The starting design is an antibody Fv set against bacterial dihydroorotate dehydrogenase, or possibly one domain of it. All structures and outcomes described here come from computation, and none has been measured.

Target sequence: MSILLVGGDKLDNIKEKLTEKGFKNIEHVSGRKKSDKKIKIPEKTDLVLVFVDYVGHKLSQTIKEQSRKCDVRIAFSKRSWTCMEKTIQKCIEDIGNDKRSSI

Starting design: VH: QVQLVQSGAEVKKPGASVKVSCKASGYNFRVFDNHWVRQAPGQGLEWMGETRPFNGRTTYNEKFKGKATMTRDTSTSTAYMELSSLRSEDTAVYYCTISAFFSQEERYWGQGTLVTVSS VL: DIVMTQTPLSLSVTPGQPASISCRSSQSLLLNSKVNFLEWYLQKPGQSPKLLIYKASNRASGVPDRFSGSGSGTDFTLKISRVEAEDVGVYYCFQNVNYHMTFGQGTKLEIK

Predicted complex (target, then binder):
């Protein structure tokens, strides 16, 4: 599975923890570079995770629009592993229970 | 608790198509990957492709592109694999297998579906 | 494609004795310097495959302690400390480090 992380400067051990959970493709954009504000969600992305404390309103709106156009699940979390894991788990459960996710 | 039940054995003639089903039961829909694996008689296991639960995208082993079509119906928790233009070399047992994303210590396999292609 | 090569392809073991199966990959299975995406399966006669080991060294649920996996990168080993009659079958290594997943050829384990 592939995840795009949006926000923050460094991933610290987040990349390793996501890899341990089975994410094999982990992309990160900090949102502080000029090119990051023109972000496009990578083609193979399964989930976009936005760090709420690190992303401004404009970038947040851009990512939301891109996620709808690409039909990619987006979620928002604090940048802590406990919050991230809970958020990711909830997204996966919601996909399983979402009647609109058929077809 | 978790169970995958595949459709029954099929006998087909060369040039026909077959659609194998795999119904999941006994869990709260946490399918993160769905793979198809074939085993020709007396042979080893061969990965055919996967279907992801989030967006339903399928990645095929290049060998099976154009031969296999993998689909799913999340409302019935059923995965499908269709084989087209069957040849005698397509005679095999076809397995479906799934793993929950956060439960990597467990993987569930269907019982297998024998597809026999003969004149 | 990542080629998975198992050694030996066939193995005959006296009950209670150890067994060892080697698996080599043509490319590293270690992702992000942290996780080896290498699995071991057992297919008992007339059954579907069952997961024994994931991430090279972790036992799957319900797998006895006599099974252990080791190795990293391109060289991996499955060990059975004391073979029992129920361990008969074909053992496969499997890589899922990328989207082109592959099995080894299989190792048939028999009891002497």
């Amino acid at each position: 599975m592939s995840i795009l992380l949006v926000g923050g400067d460094k991933l610290d051990n987040i990349k390793e923890k996501l890899t341990e959970k089975g994410f094999k493709n982990i992309e990160h954009v900090s949102g502080r570079k000029k090119s990051d504000k023109k972000i496009k969600i990578p083609e193979k992305t399964d989930l976009v995770l936005v760090f709420v404390d690190y992303v401004g309103h404009k970038l947040s709106q851009t990512i939301k629009e891109q996620s709808r156009k690409c039909d990619v699940r987006i979620a928002f979390s604090k940048r802590s592993w406990t919050c991230m894991e809970k958020t990711i788990q909830k997204c996966i459960e919601d996909i399983g229970n979402d009647k609109r996710s058929s077809i | 608790q978790v169970q995958l039940v595949q459709s029954g054995a099929e006998v087909k003639k060369p040039g026909a198509s077959v659609k194998v089903s795999c119904k999941a039961s006994g869990y709260n829909f946490r399918v993160f990957d769905n793979h198809w694996v074939r085993q020709a008689p007396g042979q080893g296991l061969e990965w055919m492709g996967e279907t992801r639960p989030f967006n339903g995208r399928t990645t095929y082993n290049e060998k099976f592109k154009g031969k296999a079509t993998m689909t799913r119906d999340t409302s019935t928790s059923t995965a499908y694999m269709e084989l087209s233009s069957l040849r005698s070399e397509d005679t095999a047992v076809y397995y479906c297998t799934i793993s929950a994303f956060f439960s990597q210590e467990e993987r569930y396999w269907g019982q297998g579906t024998l597809v026999t292609v003969s004149s | 494609d990542i080629v998975m090569t198992q050694t030996p392809l066939s193995l005959s073991v006296t009950p209670g004795q150890p067994a060892s199966i080697s698996c080599r990959s043509s490319q590293s299975l270690l992702l992000n310097s942290k996780v080896n995406f290498l699995e071991w399966y057992l297919q008992k006669p007339g059954q579907s495959p069952k997961l024994l080991i994931y991430k090279a060294s972790n036992r799957a649920s319900g797998v006895p302690d006599r099974f252990s996996g080791s190795g990293s990168g391109t060289d991996f080993t499955l060990k059975i400390s004391r073979v029992e009659a129920e361990d008969v079958g074909v053992y496969y290594c499997f890589q899922n480090v990328n989207y082109h997943m592959t099995f080894g050829q299989g190792t048939k384990l028999e009891i002497k």

Numbering runs sequentially along each chain. Binder residues are marked VH or VL, and unmarked residues belong to the target.

VH Phe54, Phe101 and Phe102 cover a largely hydrophobic patch that includes Met1, Phe23 and Ile92, while VH Arg52 forms a salt bridge with Asp46. CDR-L1 lies along the helix bearing Glu16, Thr19 and Glu20 and reaches the loop residue Lys24. This design is the first baseline, and each candidate is made from, and compared with, the baseline of the moment.

What does VH Asn28→Pro do in CDR-H1? Predicted binding is about the same, so the baseline stands. The asparagine has no steady contact, and the proline ring rests against Gly96 without evident benefit.

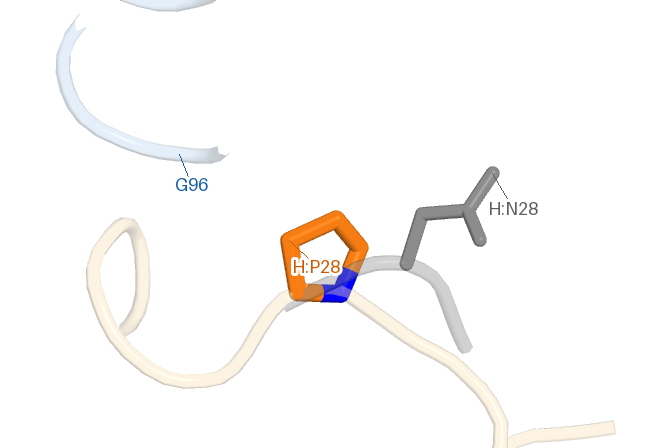
VH Asn28→Pro beside Gly96, with the old side chain gray, the new one orange and target residues blue. Here and below, any dashes link polar atoms that lie close in one sampled model; the text goes by what most predictions agree on, which may be fewer bonds.

How does VL Leu31→Trp fare in CDR-L1? It is predicted to bind far worse and is dropped. Leucine lies against Thr19 and Lys24, whereas tryptophan yields no reliable placement on the target. The indole may be too bulky for this space.

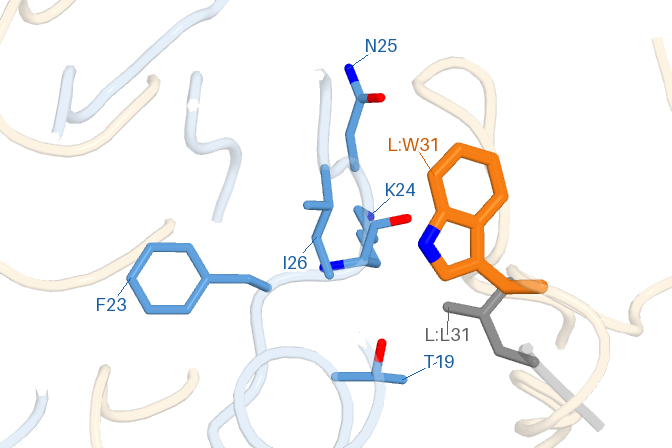
VL Leu31→Trp with Thr19, Phe23, Lys24, Asn25 and Ile26.

What follows from VL Val97→Ile in CDR-L3? The prediction is essentially unchanged, and valine stays. Both side chains only graze Lys24, so the extra carbon seems to find little to do.

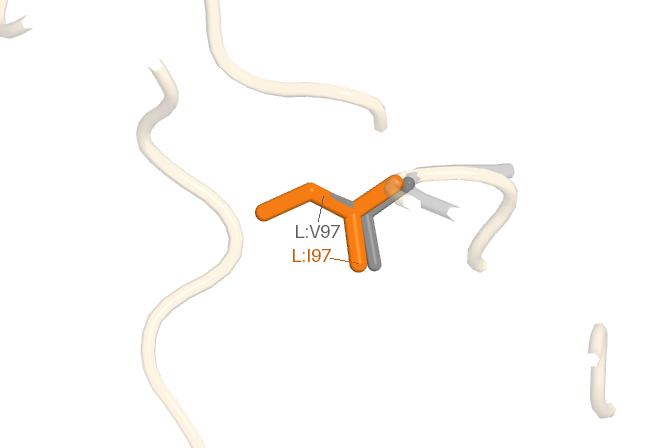
VL Val97→Ile, with no target residue near enough to draw.

What happens when VH Phe102→Leu, VL Lys34→Ala and VL Tyr99→Trp come together? The candidate is predicted to bind better and becomes the baseline. In CDR-H3, VH Leu102 meets Phe23, where the phenylalanine touched Lys21, Ile88, Gln89 and Ile92. VL Ala34 gives up a salt bridge to Glu20 and sits against Glu16 and Thr19. VL Trp99 packs against Asn25 and Lys44, while the tyrosine only brushed Lys44. No single mutation can be credited.

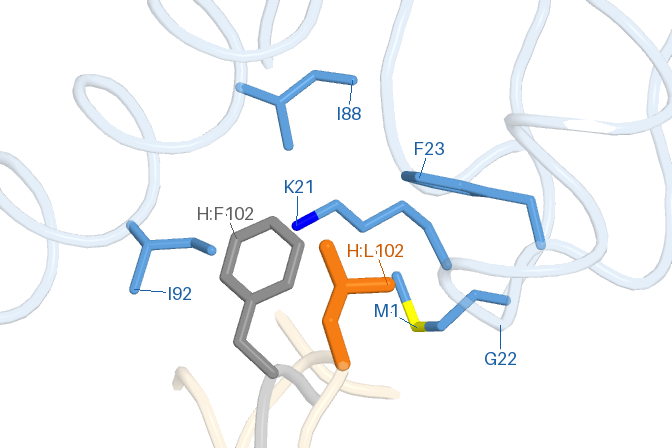
VH Phe102→Leu among Met1, Lys21, Gly22, Phe23, Ile88 and Ile92, with the old binder overlaid on the new pose.

What is the effect of VH Pro53→Leu in CDR-H2? This candidate is predicted to bind better, and the leucine is carried forward. Proline touches Met1, yet leucine makes no steady contact. Instead the binder shifts: VH Arg30 and Arg57 gain hydrogen bonds to the backbones of Ile95 and Lys44, respectively, while CDR-H3 loses some contacts. Removing the rigid proline may let the loop settle differently.

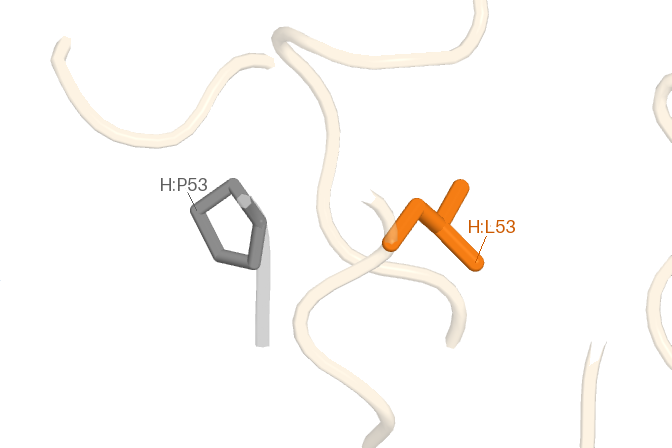
VH Pro53→Leu, with the old binder overlaid on the new pose and no target residue in range.

Does VH Ser103→Gly matter in CDR-H3? It makes no real difference to predicted binding and is not kept. Serine has no lasting contact, and glycine scarcely reaches Lys21.

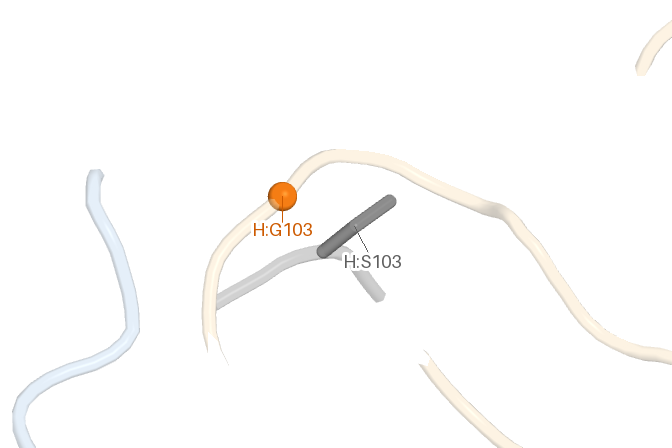
VH Ser103→Gly, with no target residue close enough to show.

How do VH Arg52→Tyr, VH Arg57→Val and VL Trp99→Phe perform together? The candidate is predicted to bind far worse, and the baseline holds. Both arginines form salt bridges with Asp46, and VH Arg57 and VL Trp99 lie against Lys44. After the changes, no dependable pose emerges. Losing the positive charges around Asp46 is a plausible cause, though the mutations are not separated.

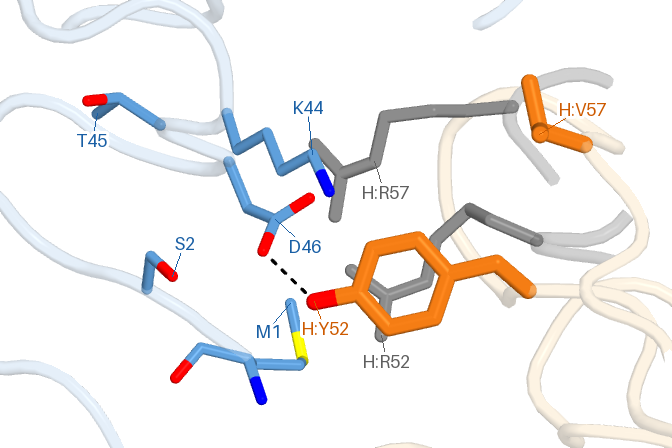
VH Arg52→Tyr and VH Arg57→Val near Met1, Ser2, Lys44, Thr45 and Asp46.

What comes of combining VL Val35→Tyr, VL Phe37→Thr and VL Asn96→Asp? This set is predicted to bind worse and is left behind. The tyrosine keeps valine's contacts with Thr19 and Glu20, but the small threonine loses the ring's hold on Thr19 and Lys24. Aspartate trades a backbone hydrogen bond with Lys24 for a salt bridge, and VL Lys55 loses its bond to the Glu20 backbone. The new charge pair apparently cannot offset the losses.

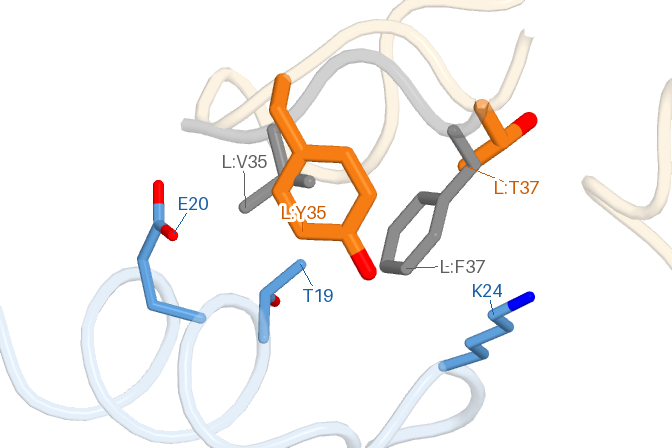
VL Val35→Tyr and VL Phe37→Thr with Thr19, Glu20 and Lys24.

What about VL Leu31→Ile, VL Asn32→Asp and VL Phe37→Trp, all in CDR-L1? Together they are predicted to bind far worse, so none is adopted. Isoleucine keeps Thr19 but loses Lys24. Aspartate preserves the hydrogen bond to Thr19 but loses Lys15, and tryptophan moves from Thr19 to Gly22 while retaining Lys24. These modest changes do not clearly explain so large a drop.

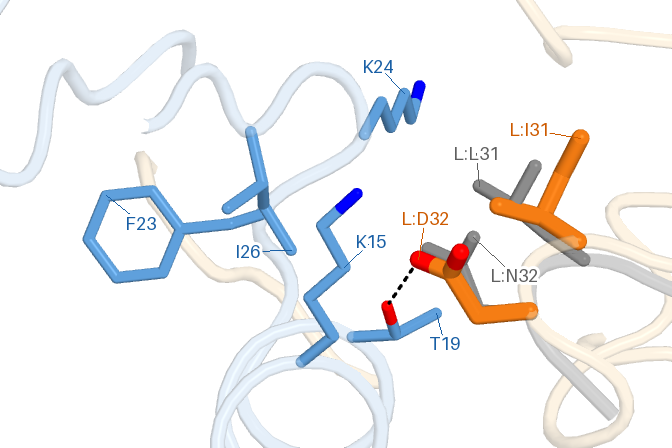
VL Asn32→Asp and VL Leu31→Ile with Lys15, Thr19, Phe23, Lys24 and Ile26.

Where does VH Leu102→Trp lead? Predicted binding stays level, and leucine remains. In this baseline the leucine touches Met1, Gly22, Phe23 and Ile92. Tryptophan keeps the latter pair and reaches Lys21, Ile88 and Gln89, suggesting that the site has room for bulk but does not reward it.

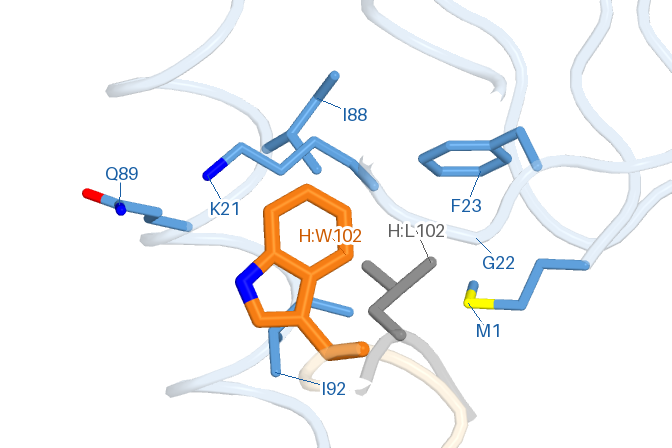
VH Leu102→Trp among Met1, Lys21, Gly22, Phe23, Ile88, Gln89 and Ile92.

How does VL Asn32→Leu compare? It is predicted to bind worse and is discarded. Asparagine packs against Lys15 and Thr19 and hydrogen-bonds to the latter. Leucine, similar in size but nonpolar, keeps only Lys15, which points to the value of a polar partner for Thr19.

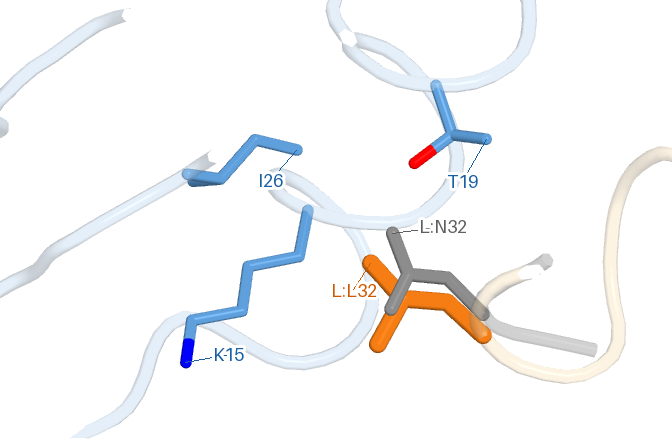
VL Asn32→Leu beside Lys15, Thr19 and Ile26.

What does VH Phe101→Ser do in CDR-H3? The candidate is predicted to bind worse, leaving the baseline intact. The ring covers Met1, Ile92 and Ile95, whereas serine holds no steady contact. The binder shifts, bringing VH Phe54 onto Met1 and Asp46 but breaking CDR-H1 hydrogen bonds to the Ile95 and Gly96 backbones. A small polar group seems poorly suited to this greasy patch.

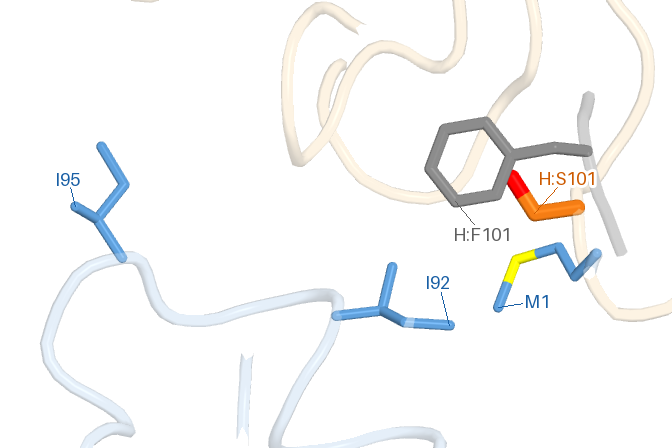
VH Phe101→Ser near Met1, Ile92 and Ile95.

What results from VL Asn32→Gly? It is predicted to bind worse, so asparagine stays. Glycine only skims Glu16 and Thr19, the hydrogen bond disappears, and VL Leu31 and Ala34 also lose Thr19. The asparagine may help seat the whole loop on the helix.

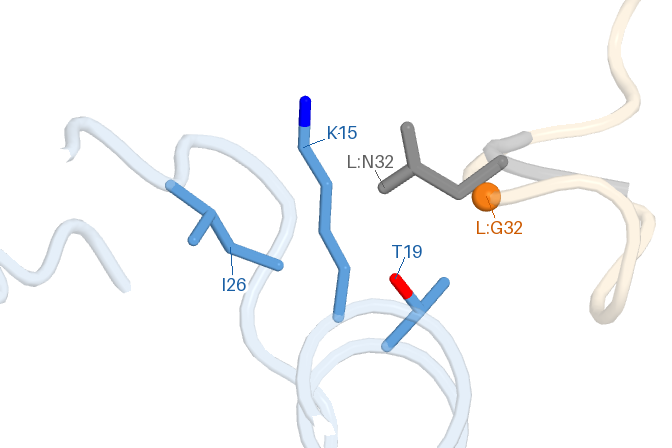
VL Asn32→Gly with Lys15, Thr19 and Ile26.

How does VH Phe101→Leu turn out? The candidate is predicted to bind better and takes over as the baseline. Leucine keeps Met1 but gives up Ile92 and Ile95, while VH Val31 now packs against Ile92. A somewhat smaller hydrophobic side chain may let neighboring loops fit more closely.

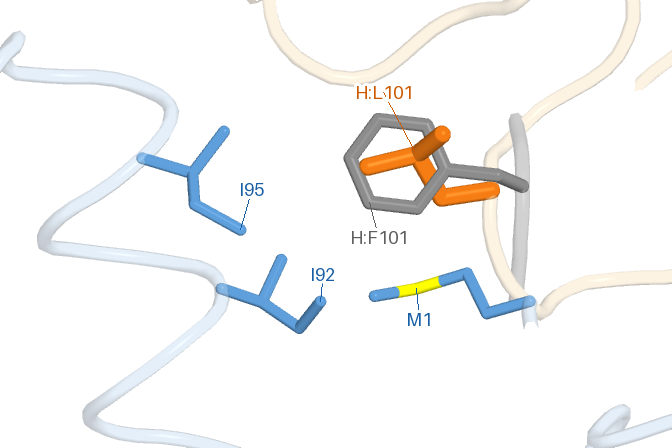
VH Phe101→Leu beside Met1, Ile92 and Ile95.

What changes with VL Phe37→Arg? Predicted binding is much as before, and phenylalanine is retained. Arginine still lies along Lys24 but loses Thr19. VH Gln104 gains a hydrogen bond to the Glu20 backbone as VL Lys55 loses one, and VL Asn98 bonds to Lys24. The gains and losses may cancel.

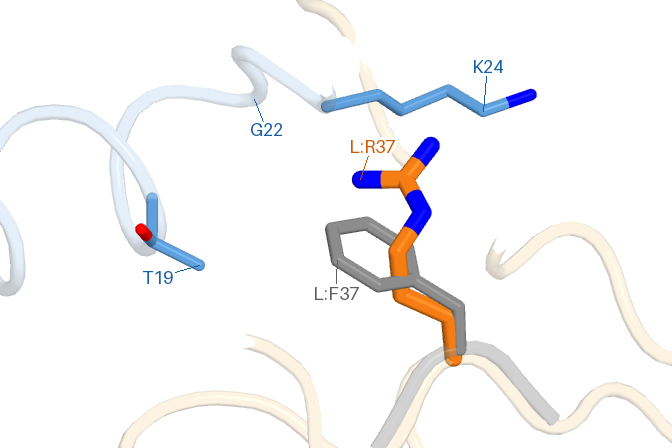
VL Phe37→Arg with Thr19, Gly22 and Lys24.

What is the outcome of VH Leu101→Ala? It is predicted to bind worse and is set aside. Alanine still touches Met1, but VH Val31 loses Ile92 and VH Arg30 loses Gly96, despite new CDR-H2 contacts with Met1 and Asp46. Taken with serine and phenylalanine, this suggests a preference for a medium-sized hydrophobic residue.

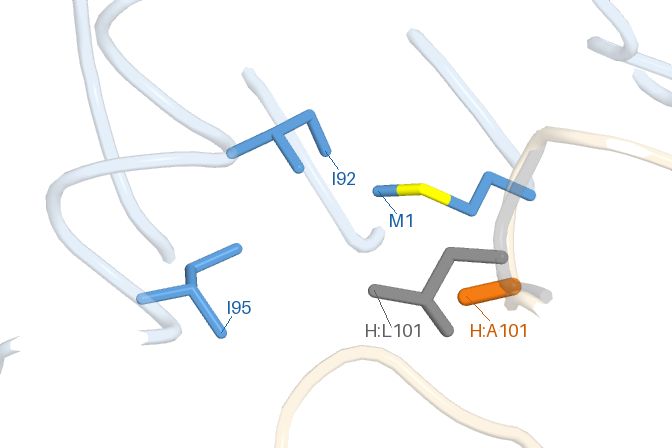
VH Leu101→Ala near Met1, Ile92 and Ile95.

What does the reversion VL Ala34→Lys bring? The prediction hardly moves, and alanine stays. Lysine exchanges the Thr19 contact for a restored salt bridge with Glu20. That pair seems to add little, and the earlier joint improvement probably owed more to the other mutations.

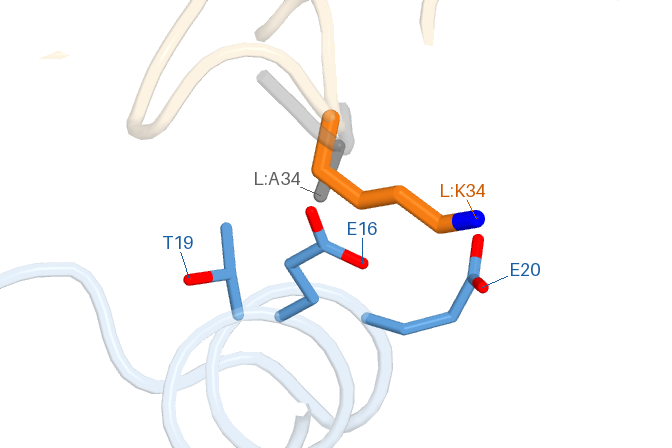
VL Ala34→Lys with Glu16, Thr19 and Glu20.

How does VH Asn28→Pro fare on this baseline? Predicted binding is again about equal, so it is not adopted. Asparagine now hydrogen-bonds to the Gly96 backbone, while proline only packs there. VH Arg30 loses Gly96 and VH Phe54 gains Asp46. The hydrogen bond appears dispensable.

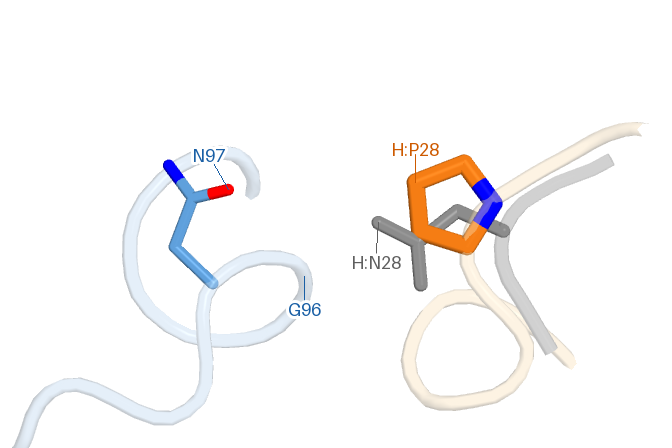
VH Asn28→Pro beside Gly96 and Asn97.

The best design overall carries VH Pro53→Leu, VH Phe101→Leu, VH Phe102→Leu, VL Lys34→Ala and VL Tyr99→Trp. It is predicted to bind far better than the start, with a confidently modelled interface.

Final design: VH: QVQLVQSGAEVKKPGASVKVSCKASGYNFRVFDNHWVRQAPGQGLEWMGETRLFNGRTTYNEKFKGKATMTRDTSTSTAYMELSSLRSEDTAVYYCTISALLSQEERYWGQGTLVTVSS VL: DIVMTQTPLSLSVTPGQPASISCRSSQSLLLNSAVNFLEWYLQKPGQSPKLLIYKASNRASGVPDRFSGSGSGTDFTLKISRVEAEDVGVYYCFQNVNWHMTFGQGTKLEIK

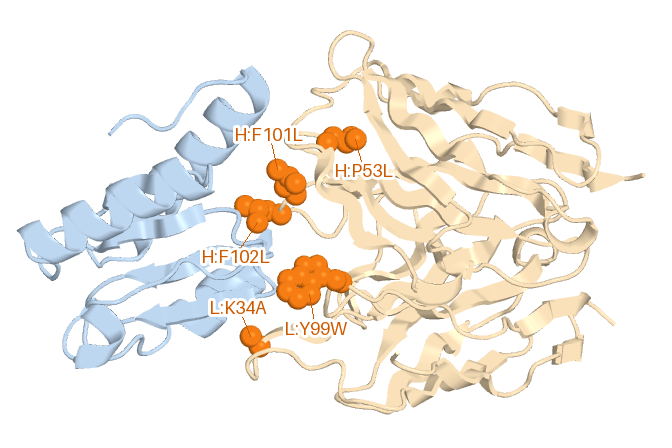
The final complex, with the target pale blue, the binder pale orange and the changed side chains as orange spheres.

For this target, the predictions favor hydrophobic cover over Met1, Phe23, Ile92 and Ile95. Leucine is the best residue tried at VH 101, and leucine or tryptophan serves at VH 102, supported by VH Val31 and Phe54. At VH 53, leucine is preferred to proline, apparently through its effect on the pose. Asp46 pairs with the positive charges of VH Arg52 and Arg57, which look worth keeping, though they were replaced only as part of a group. Along the Thr19 helix, the predictions favor leucine at VL 31, a hydrogen-bonding asparagine at VL 32, and phenylalanine or arginine at VL 37 against Lys24.

They argue against small residues at VH 101, tryptophan at VL 31, leucine or glycine at VL 32, and the multiple substitutions tried in CDR-L1 around Thr19. VH 28, VH 103, VL 34 and VL 97 tolerate the changes tested, and an added contact or salt bridge does not by itself improve predicted binding.